The target is the probable diguanylate cyclase YeaP from an uncultured Dorea species.

Target sequence: MPNYPDSIQDLEPLSGLYIRKRFLNEVRTFLDQKHPQGWCIVAIDIENFKLFNDWYGQDSGDYLLLEIAAYLRNLHQEDNYITGHFSADDFFICMPDDSHKLRHIYATIYHYIDKLEQDDSFFHPSASIRLKTNL

Starting binder sequence: MIIFRSSKKESQEEIEKLIDNPKELAKYIREKGVADTEEEARELASFIIKIYKNGLLEFYMRLP

Structure prediction before any mutation:
Amino acid sequence: MPNYPDSIQDLEPLSGLYIRKRFLNEVRTFLDQKHPQGWCIVAIDIENFKLFNDWYGQDSGDYLLLEIAAYLRNLHQEDNYITGHFSADDFFICMPDDSHKLRHIYATIYHYIDKLEQDDSFFHPSASIRLKTNL
Amino acid sequence: MIIFRSSKKESQEEIEKLIDNPKELAKYIREKGVADTEEEARELASFIIKIYKNGLLEFYMRLP
């Protein structure tokens, strides 16, 4: 069967990113068809996201997820990275292991979190980005 | 941000045996020389557990 265009059922309802099954199929297809050199898997992890939602409300948490999702959709559209949103705050990227780009992605996501915290000094959720690299 | 260097010293079979024991998985990772410190080993173990639970471990093991 040829690959179908993206359909709504392959997309996470909040973020519009690939769900787990579609993300895995895209990565499998990529690895089967290419001899990738210097690619990595990125896991984006928002520390204390549940506590952030408890403190600021779920609407604020959803806003943060939407900001991250929009950024990841742009990486997919402009740079052809494979991006996914599996559940809650679980985001994944398959991309070239480019240290400058990886640091920029981290800085961008950190900025989104930092921007939301500027009105409250008592509480600081944070993000961590974990990578595997073959360098 | 934490960046891990693949050494291809890990065995998927051994990782899967240890997946439910983060402390022992970190010890395995440290003993294989994949991580240079115990802190790095714990962080890599956490990452491996996360990608295993999400079905990504086989792809991680296939990366060159």

All structures and binding changes here are computed predictions, not measurements.

## Design 1

Problem: The binder's Ile51 grazes target Phe92, its Arg62 contacts target Leu31 and salt-bridges to Asp32, and its Leu63 rests on target Trp39, Cys40 and Ile41. Is Ile51→Lys + Arg62→Leu + Leu63→Ala predicted to be better, worse or tied with the start?

Solution: Worse. The model cannot place this binder reliably. Losing a salt bridge and shrinking a hydrophobic contact could both contribute.

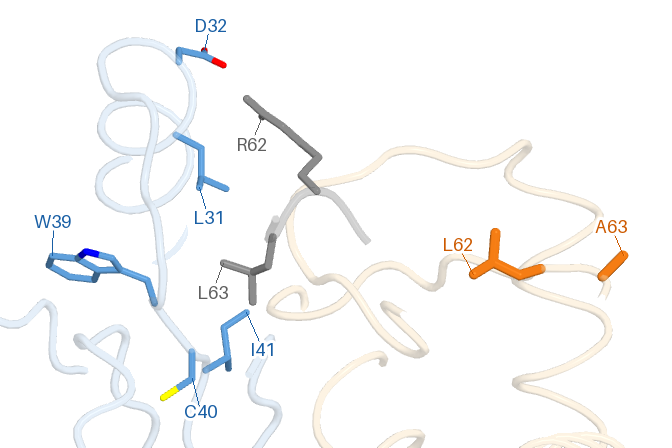
Leu63→Ala and Arg62→Leu on the earlier pose, near target Leu31, Asp32, Trp39 and Ile41, with old side chains gray, new ones orange and target residues blue. The close-ups each come from a single predicted structure, whose polar contacts are dashed; the description keeps to bonds found in a majority of the models.

## Design 2

Problem: Binder Tyr60 lies against target Lys132. What happens to predicted binding with Tyr60→Phe?

Solution: It is roughly unchanged, so the starting binder stays. Phe60 touches target Asn134 and Leu135, and binder Ser6, Glu10 and Leu44 also reach Leu135. The hydroxyl appears dispensable.

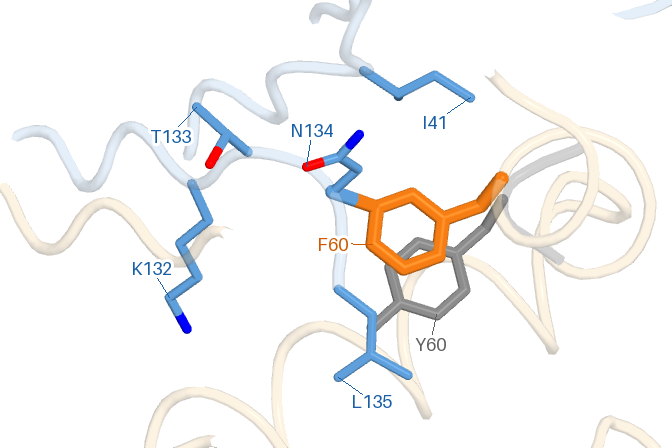
Tyr60→Phe beside target Lys132, Asn134 and Leu135.

## Design 3

Problem: Binder Ile51 brushes target Phe92, Glu58 salt-bridges to target Arg28, and Pro64 touches target Pro36 and Gln37. Is predicted binding lower or higher after Ile51→Val + Glu58→Asp + Pro64→Leu?

Solution: Neither; it is essentially the same, and the start is kept. The pose shifts: Val51 and Asp58 have no lasting target contact, and Leu64 meets target Asn134. Binder Met1 loses contacts while Leu44 and Leu63 gain some, so the changes may cancel.

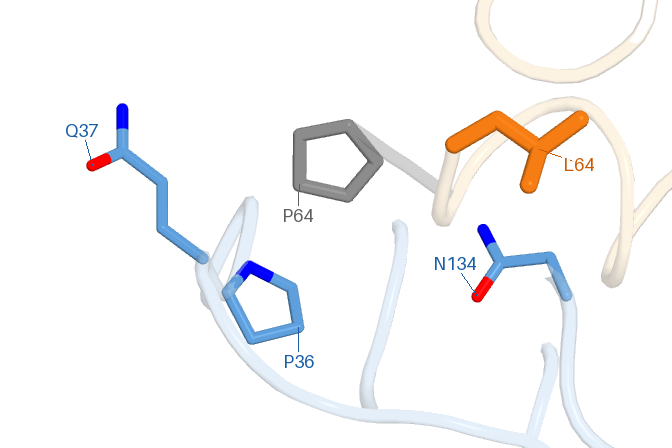
Pro64→Leu with target Pro36, Gln37 and Asn134.

## Design 4

Problem: Binder Phe4 forms backbone hydrogen bonds with target Leu131 and Thr133, and Phe47, in the third helix, contacts target Ala43, Arg130 and Lys132. Does Phe4→Pro + Phe47→Lys raise, lower or preserve predicted binding?

Solution: It lowers it sharply, leaving no dependable pose. Proline lacks the backbone NH used in strand pairing, and lysine brings positive charge toward two basic residues. Either could be responsible.

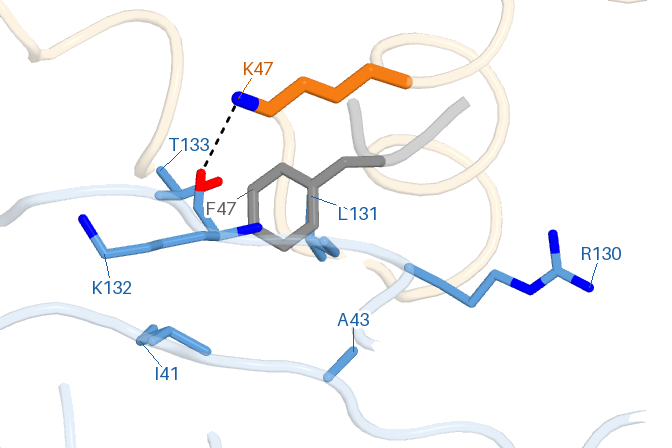
Phe47→Lys near target Ala43, Arg130 and Lys132.

## Design 5

Problem: Binder Ser46 has no regular target contact. Its Lys50 touches target Ala43 and Phe92 and salt-bridges to Asp90, while its Tyr60 meets target Lys132. How is predicted binding affected by Ser46→Tyr + Lys50→Tyr + Tyr60→Glu?

Solution: Negatively, and the binder's placement becomes uncertain. Removing the charge that pairs with Asp90 is one plausible cause among the three mutations.

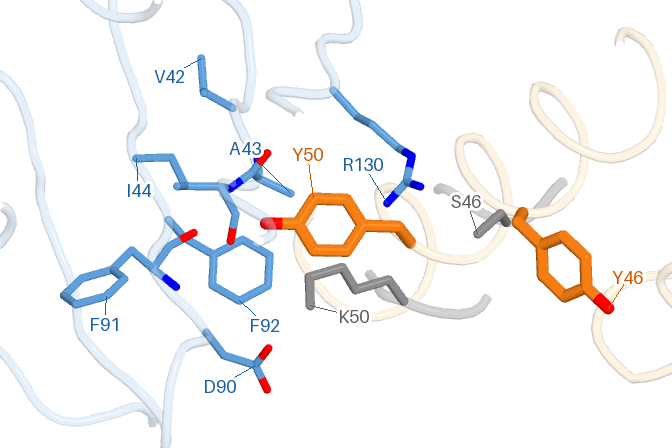
Lys50→Tyr and Ser46→Tyr on the earlier pose, near target Ala43, Asp90 and Phe92.

## Design 6

Problem: Binder Phe47 sits against target Ala43, Arg130 and Lys132. Is the Phe47→Met variant predicted to bind more tightly than the best design so far, still the start?

Solution: No; predicted binding is much weaker, with no convincing pose. Methionine is hydrophobic too, which suggests that the ring's size and rigidity matter, either at the interface or within the binder's fold.

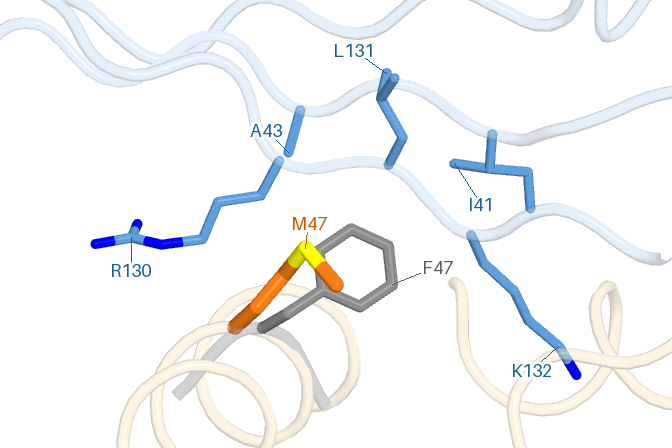
Phe47→Met on the earlier pose, near target Ala43, Arg130 and Lys132.

## Design 7

Problem: Binder Gly55, in the loop between the third and fourth helices, lightly touches target Leu24. Is Gly55→Tyr predicted to be better, worse or tied?

Solution: Far worse. No trustworthy complex emerges. The turn may need a backbone shape that glycine adopts easily, or may lack room for a side chain.

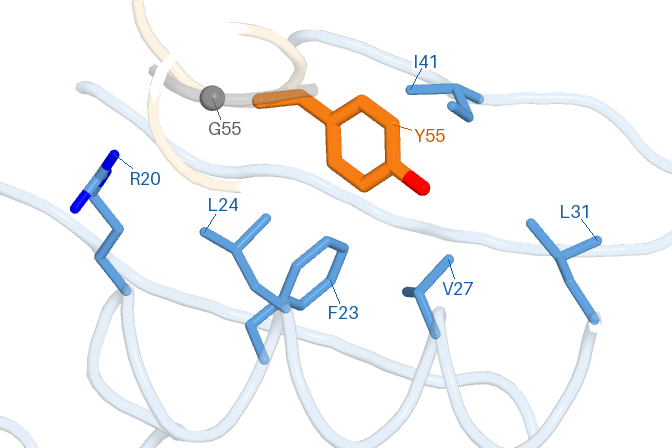
Gly55→Tyr on the earlier pose, near target Arg20, Phe23 and Leu24.

## Design 8

Problem: Binder Phe4 pairs through its backbone with target Leu131 and Thr133. Its Phe47 contacts target Ala43, Arg130 and Lys132, and its Arg62 meets target Leu31 and Asp32. What happens to predicted binding with Phe4→Tyr + Phe47→Tyr + Arg62→Lys?

Solution: It improves greatly, and this becomes the best design so far. The pose shifts, with Tyr4 now forming a backbone hydrogen bond to target Ile41 and lying against Ile41 and Ala43. Tyr47 only skims target Asp45 and Lys132, and Lys62 skims Leu31.

Binder Met1 gains target Val42, Ile105 and a backbone bond to Lys132, while binder Glu43 loses its salt bridge to target Arg130. The strand's new pairing probably drives the gain, though no single mutation can be credited.

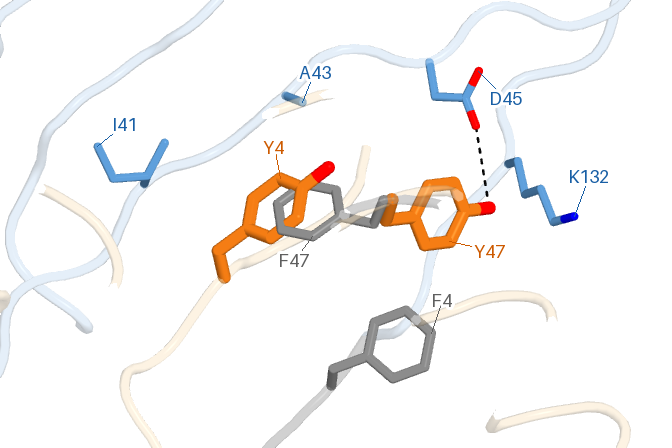
Phe4→Tyr and Phe47→Tyr, with the old binder laid onto the new pose, near target Ile41, Ala43, Asp45 and Lys132.

## Design 9

Problem: In Design 8, Arg5 on the binder's strand salt-bridges to target Asp97. Is predicted binding lower or higher after Arg5→Asn?

Solution: Much lower, and the model finds no settled arrangement. Short, neutral asparagine cannot replace the salt bridge, which likely helps hold the strand in place.

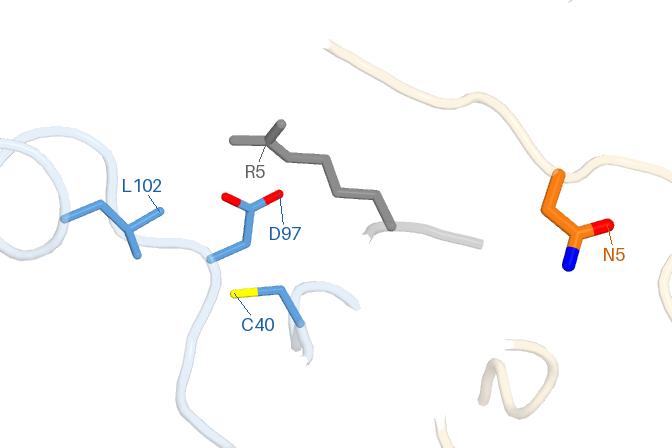
Arg5→Asn on the earlier pose, near target Cys40, Asp97 and Leu102.

## Design 10

Problem: Binder Gln12, in the first helix, makes no consistent target contact. Its Phe59 lies against the target helix bearing Leu24, Val27, Arg28 and Leu31. Does Gln12→Lys + Phe59→Val raise, lower or preserve predicted binding?

Solution: It raises it, and both mutations are carried forward. Val59 keeps target Val27 and Leu31, while Lys12 stays off the interface. A smaller hydrophobic side chain may fit this helix more comfortably, but an indirect effect of Lys12 cannot be excluded.

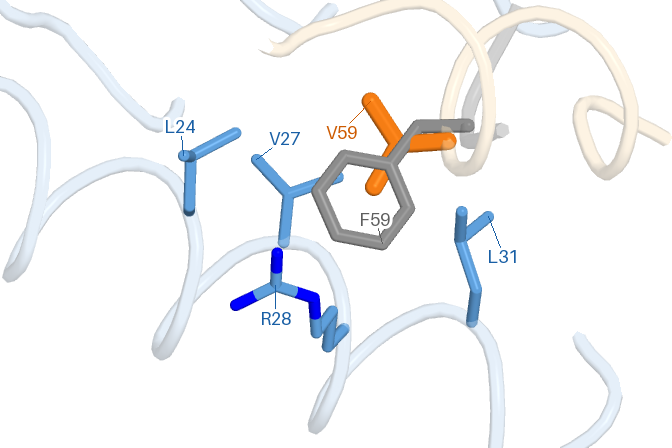
Phe59→Val against target Leu24, Val27, Arg28 and Leu31.

## Design 11

Problem: In Design 10, binder Ile3 contacts target Cys40, Leu102 and Leu135 and hydrogen-bonds to Asn134. Its Tyr4 pairs with target Ile41, and its Leu63 covers target Trp39, Cys40 and Ile41. How is predicted binding affected by Ile3→Leu + Tyr4→Arg + Leu63→Met?

Solution: Very negatively. The pose moves, Leu3 and Arg4 lose steady hold of the target, and binder Met1 leaves target Val42, Leu102 and Ile105. Met63 keeps the old contacts and adds target Leu31, so the strand mutations are the likelier cause. Isoleucine and tyrosine both favor strand structure more than their replacements do.

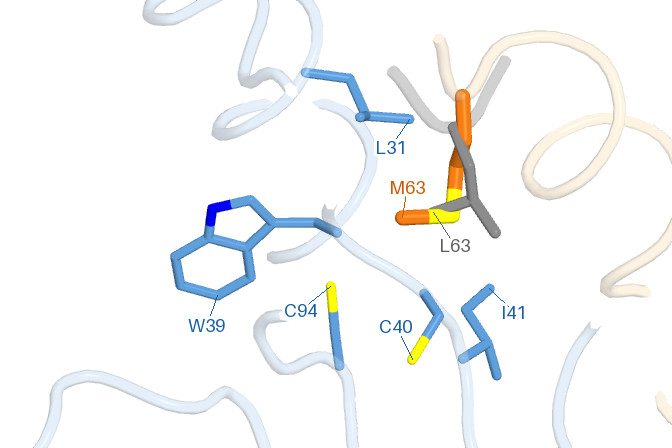
Leu63→Met among target Leu31, Trp39, Cys40 and Ile41.

## Design 12

Problem: Binder Asn54 has a hydrogen bond involving backbone with target Arg20 and touches Phe86 and Phe92. Its neighbor Gly55 grazes target Leu24. Is Asn54→Asp + Gly55→Ser predicted to bind more tightly than the best design so far?

Solution: No; predicted binding is far weaker, and the pose is unresolved. Aspartate puts a charge beside two aromatic rings, and even serine may strain a glycine turn.

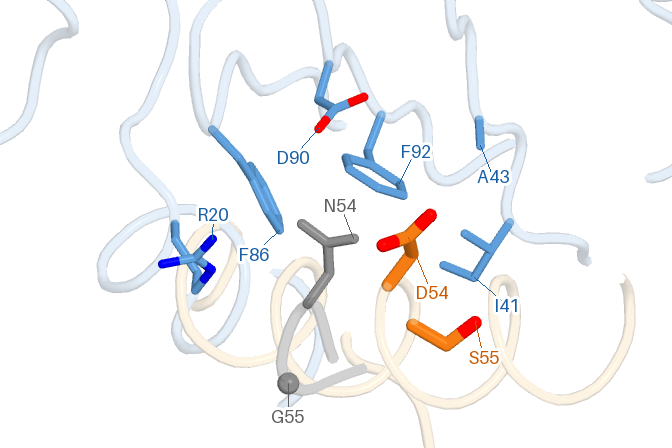
Asn54→Asp and Gly55→Ser on the earlier pose, near target Arg20, Phe86 and Phe92.

## Design 13

Problem: Binder Ile51 just reaches target Ile41 and Phe92, and Lys62 just reaches target Leu31. Is Ile51→Glu + Lys62→Ile predicted to be better, worse or tied?

Solution: Far worse, with no reliable docking. Such light contacts hardly explain the loss. Position 51 may dislike charge: the designs with lysine or glutamate there fall back while the one with valine ties, though all carry other mutations.

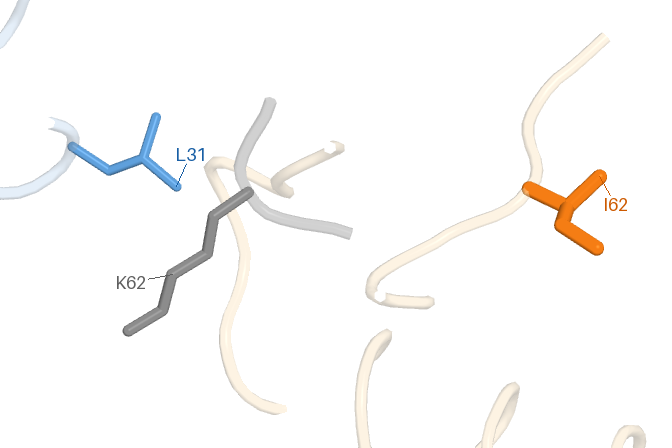
Lys62→Ile on the earlier pose, beside target Leu31.

## Design 14

Problem: Binder Lys50 now salt-bridges to both Asp45 and Asp90 of the target. What happens to predicted binding with Lys50→Gln?

Solution: It gets much weaker, and the binder has no clear placement. Glutamine can hydrogen-bond but cannot offset two negative charges, so this acidic pair probably needs a positive partner.

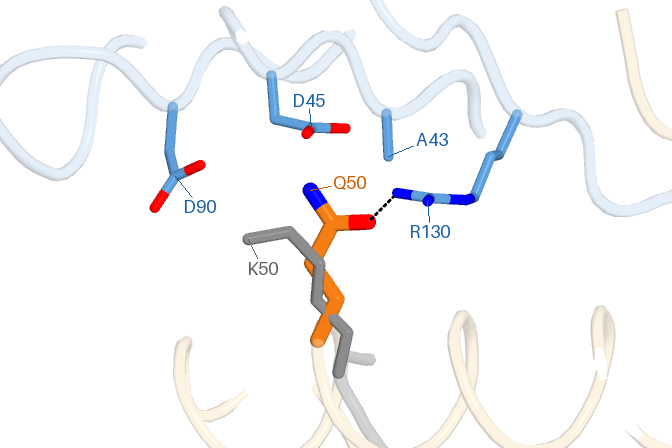
Lys50→Gln near target Asp45 and Asp90.

## Design 15

Problem: Binder Lys50 bridges target Asp45 and Asp90, Gly55 brushes target Leu24, and Leu56 nestles among target Phe23, Leu24, Phe86 and Phe92. Is predicted binding lower or higher after Lys50→Arg + Gly55→Ile + Leu56→Asp?

Solution: Much lower, without a credible pose. Aspartate would bury a charge in a hydrophobic pocket, and the turn again loses its glycine. Those liabilities leave it open whether arginine could serve at position 50.

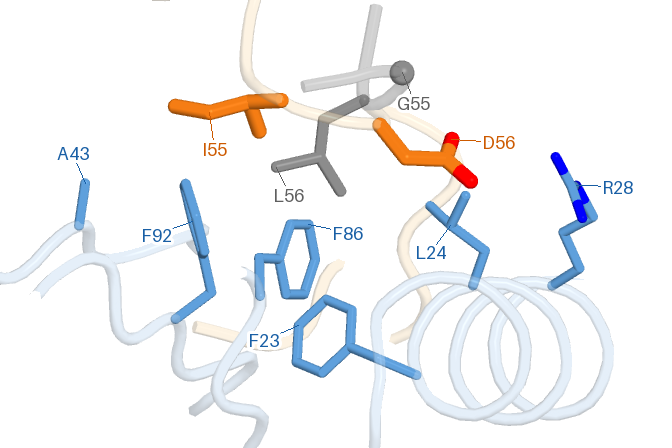
Leu56→Asp and Gly55→Ile on the earlier pose, near target Phe23, Leu24, Phe86 and Phe92.

## Design 16

Problem: Binder Tyr47 skims target Asn134, and Asn54 contacts target Arg20, Phe86 and Phe92. Its Leu56 occupies the pocket of target Phe23, Leu24, Phe86 and Phe92. Does Tyr47→His + Asn54→Phe + Leu56→Phe raise, lower or preserve predicted binding?

Solution: It lowers it greatly, and the model cannot settle on a complex. Two added rings may crowd this aromatic patch, and histidine may poorly replace the larger ring at position 47.

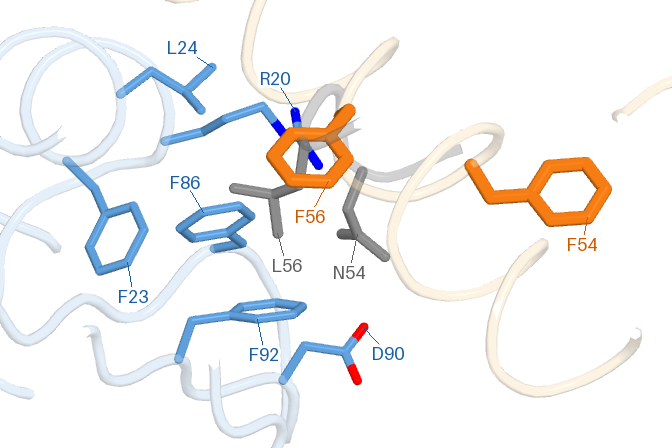
Leu56→Phe and Asn54→Phe on the earlier pose, near target Arg20, Phe23, Phe86 and Phe92.

## Design 17

Problem: Glu10, in a binder loop, has no persistent contact with the target. How is predicted binding affected by Glu10→Leu?

Solution: Positively, and this replaces Design 10 as the best design so far. Leu10 also stays clear of the target, although binder Val59 gains a contact with target Leu24. The contacts offer no direct explanation; the effect may act through the binder's own structure.

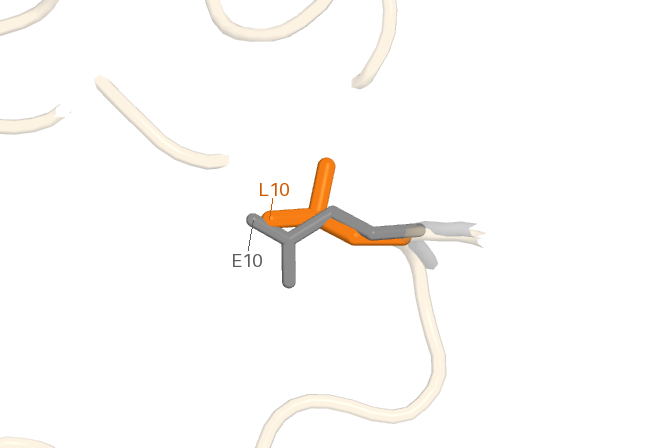
Glu10→Leu, with no target residue close enough to draw.

## Design 18

Problem: Binder Arg5 salt-bridges to target Asp97, Leu56 sits among target Phe23, Leu24, Phe86 and Phe92, and Lys62 grazes target Leu31. Is Arg5→Glu + Leu56→Phe + Lys62→Arg predicted to bind more tightly than the best design so far?

Solution: No; predicted binding is much weaker, and the pose is uncertain. Glutamate would repel Asp97, consistent with the loss after Arg5→Asn. Phe56 may add crowding, but its effect is not isolated.

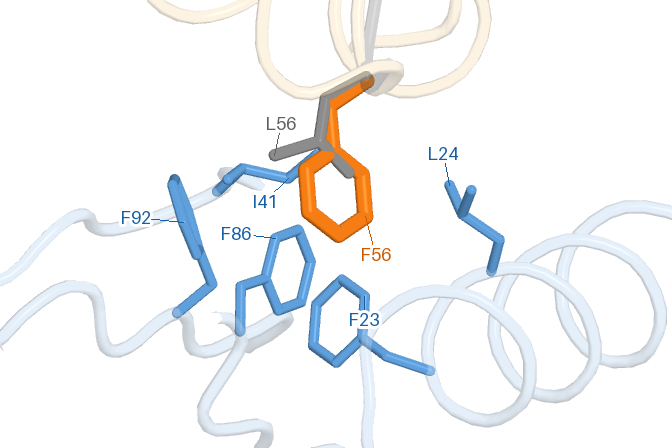
Leu56→Phe on the earlier pose, near target Phe23, Leu24, Phe86 and Phe92.

## What the target wants

The overall best is Design 17, which carries Phe4→Tyr + Glu10→Leu + Gln12→Lys + Phe47→Tyr + Phe59→Val + Arg62→Lys. It is predicted to bind far better than the start, with a confidently modelled interface.

Final binder sequence: MIIYRSSKKLSKEEIEKLIDNPKELAKYIREKGVADTEEEARELASYIIKIYKNGLLEVYMKLP

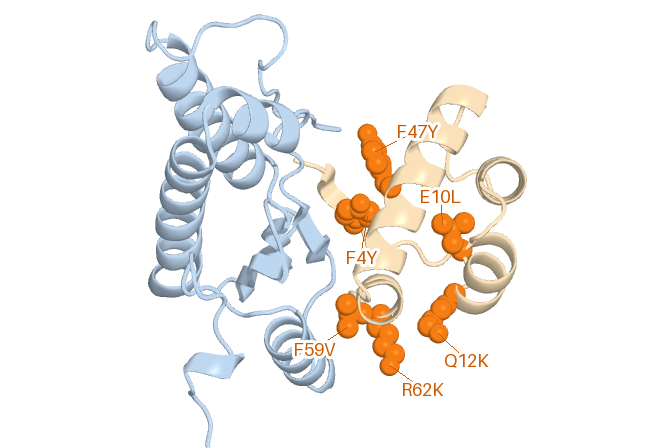
The whole final complex, with the target pale blue, the binder pale orange and side chains that differ from the start as orange spheres.

The predictions favor a binder whose N-terminal strand pairs with the target's, with backbone hydrogen bonds from Ile2 to target Ala43 and from Tyr4 to target Ile41. Hydrophobic Met1 and Ile3 anchor this segment around target Leu102.

They also favor positive side chains facing the target's aspartates: Arg5 at Asp97, and Lys50 between Asp45 and Asp90. A neutral replacement at either position is enough to weaken predicted binding sharply. Binder Glu58 pairs with target Arg28 but seems less essential.

The hydrophobic surface appears to suit moderately sized aliphatic side chains: binder Leu56 among target Phe23, Leu24, Phe86 and Phe92, Val59 against target Leu24, Val27 and Leu31, and Leu63 over target Trp39, Cys40 and Ile41. Nearby, the favored binders keep Phe or Tyr at position 47, Asn at 54 and Gly at 55.

The predictions argue against losing either positive charge or giving position 55 a side chain. More tentatively, since these mutations come in combinations, they disfavor disrupting the strand, putting charge at 51 or 56, and adding aromatic bulk at 54 or 56.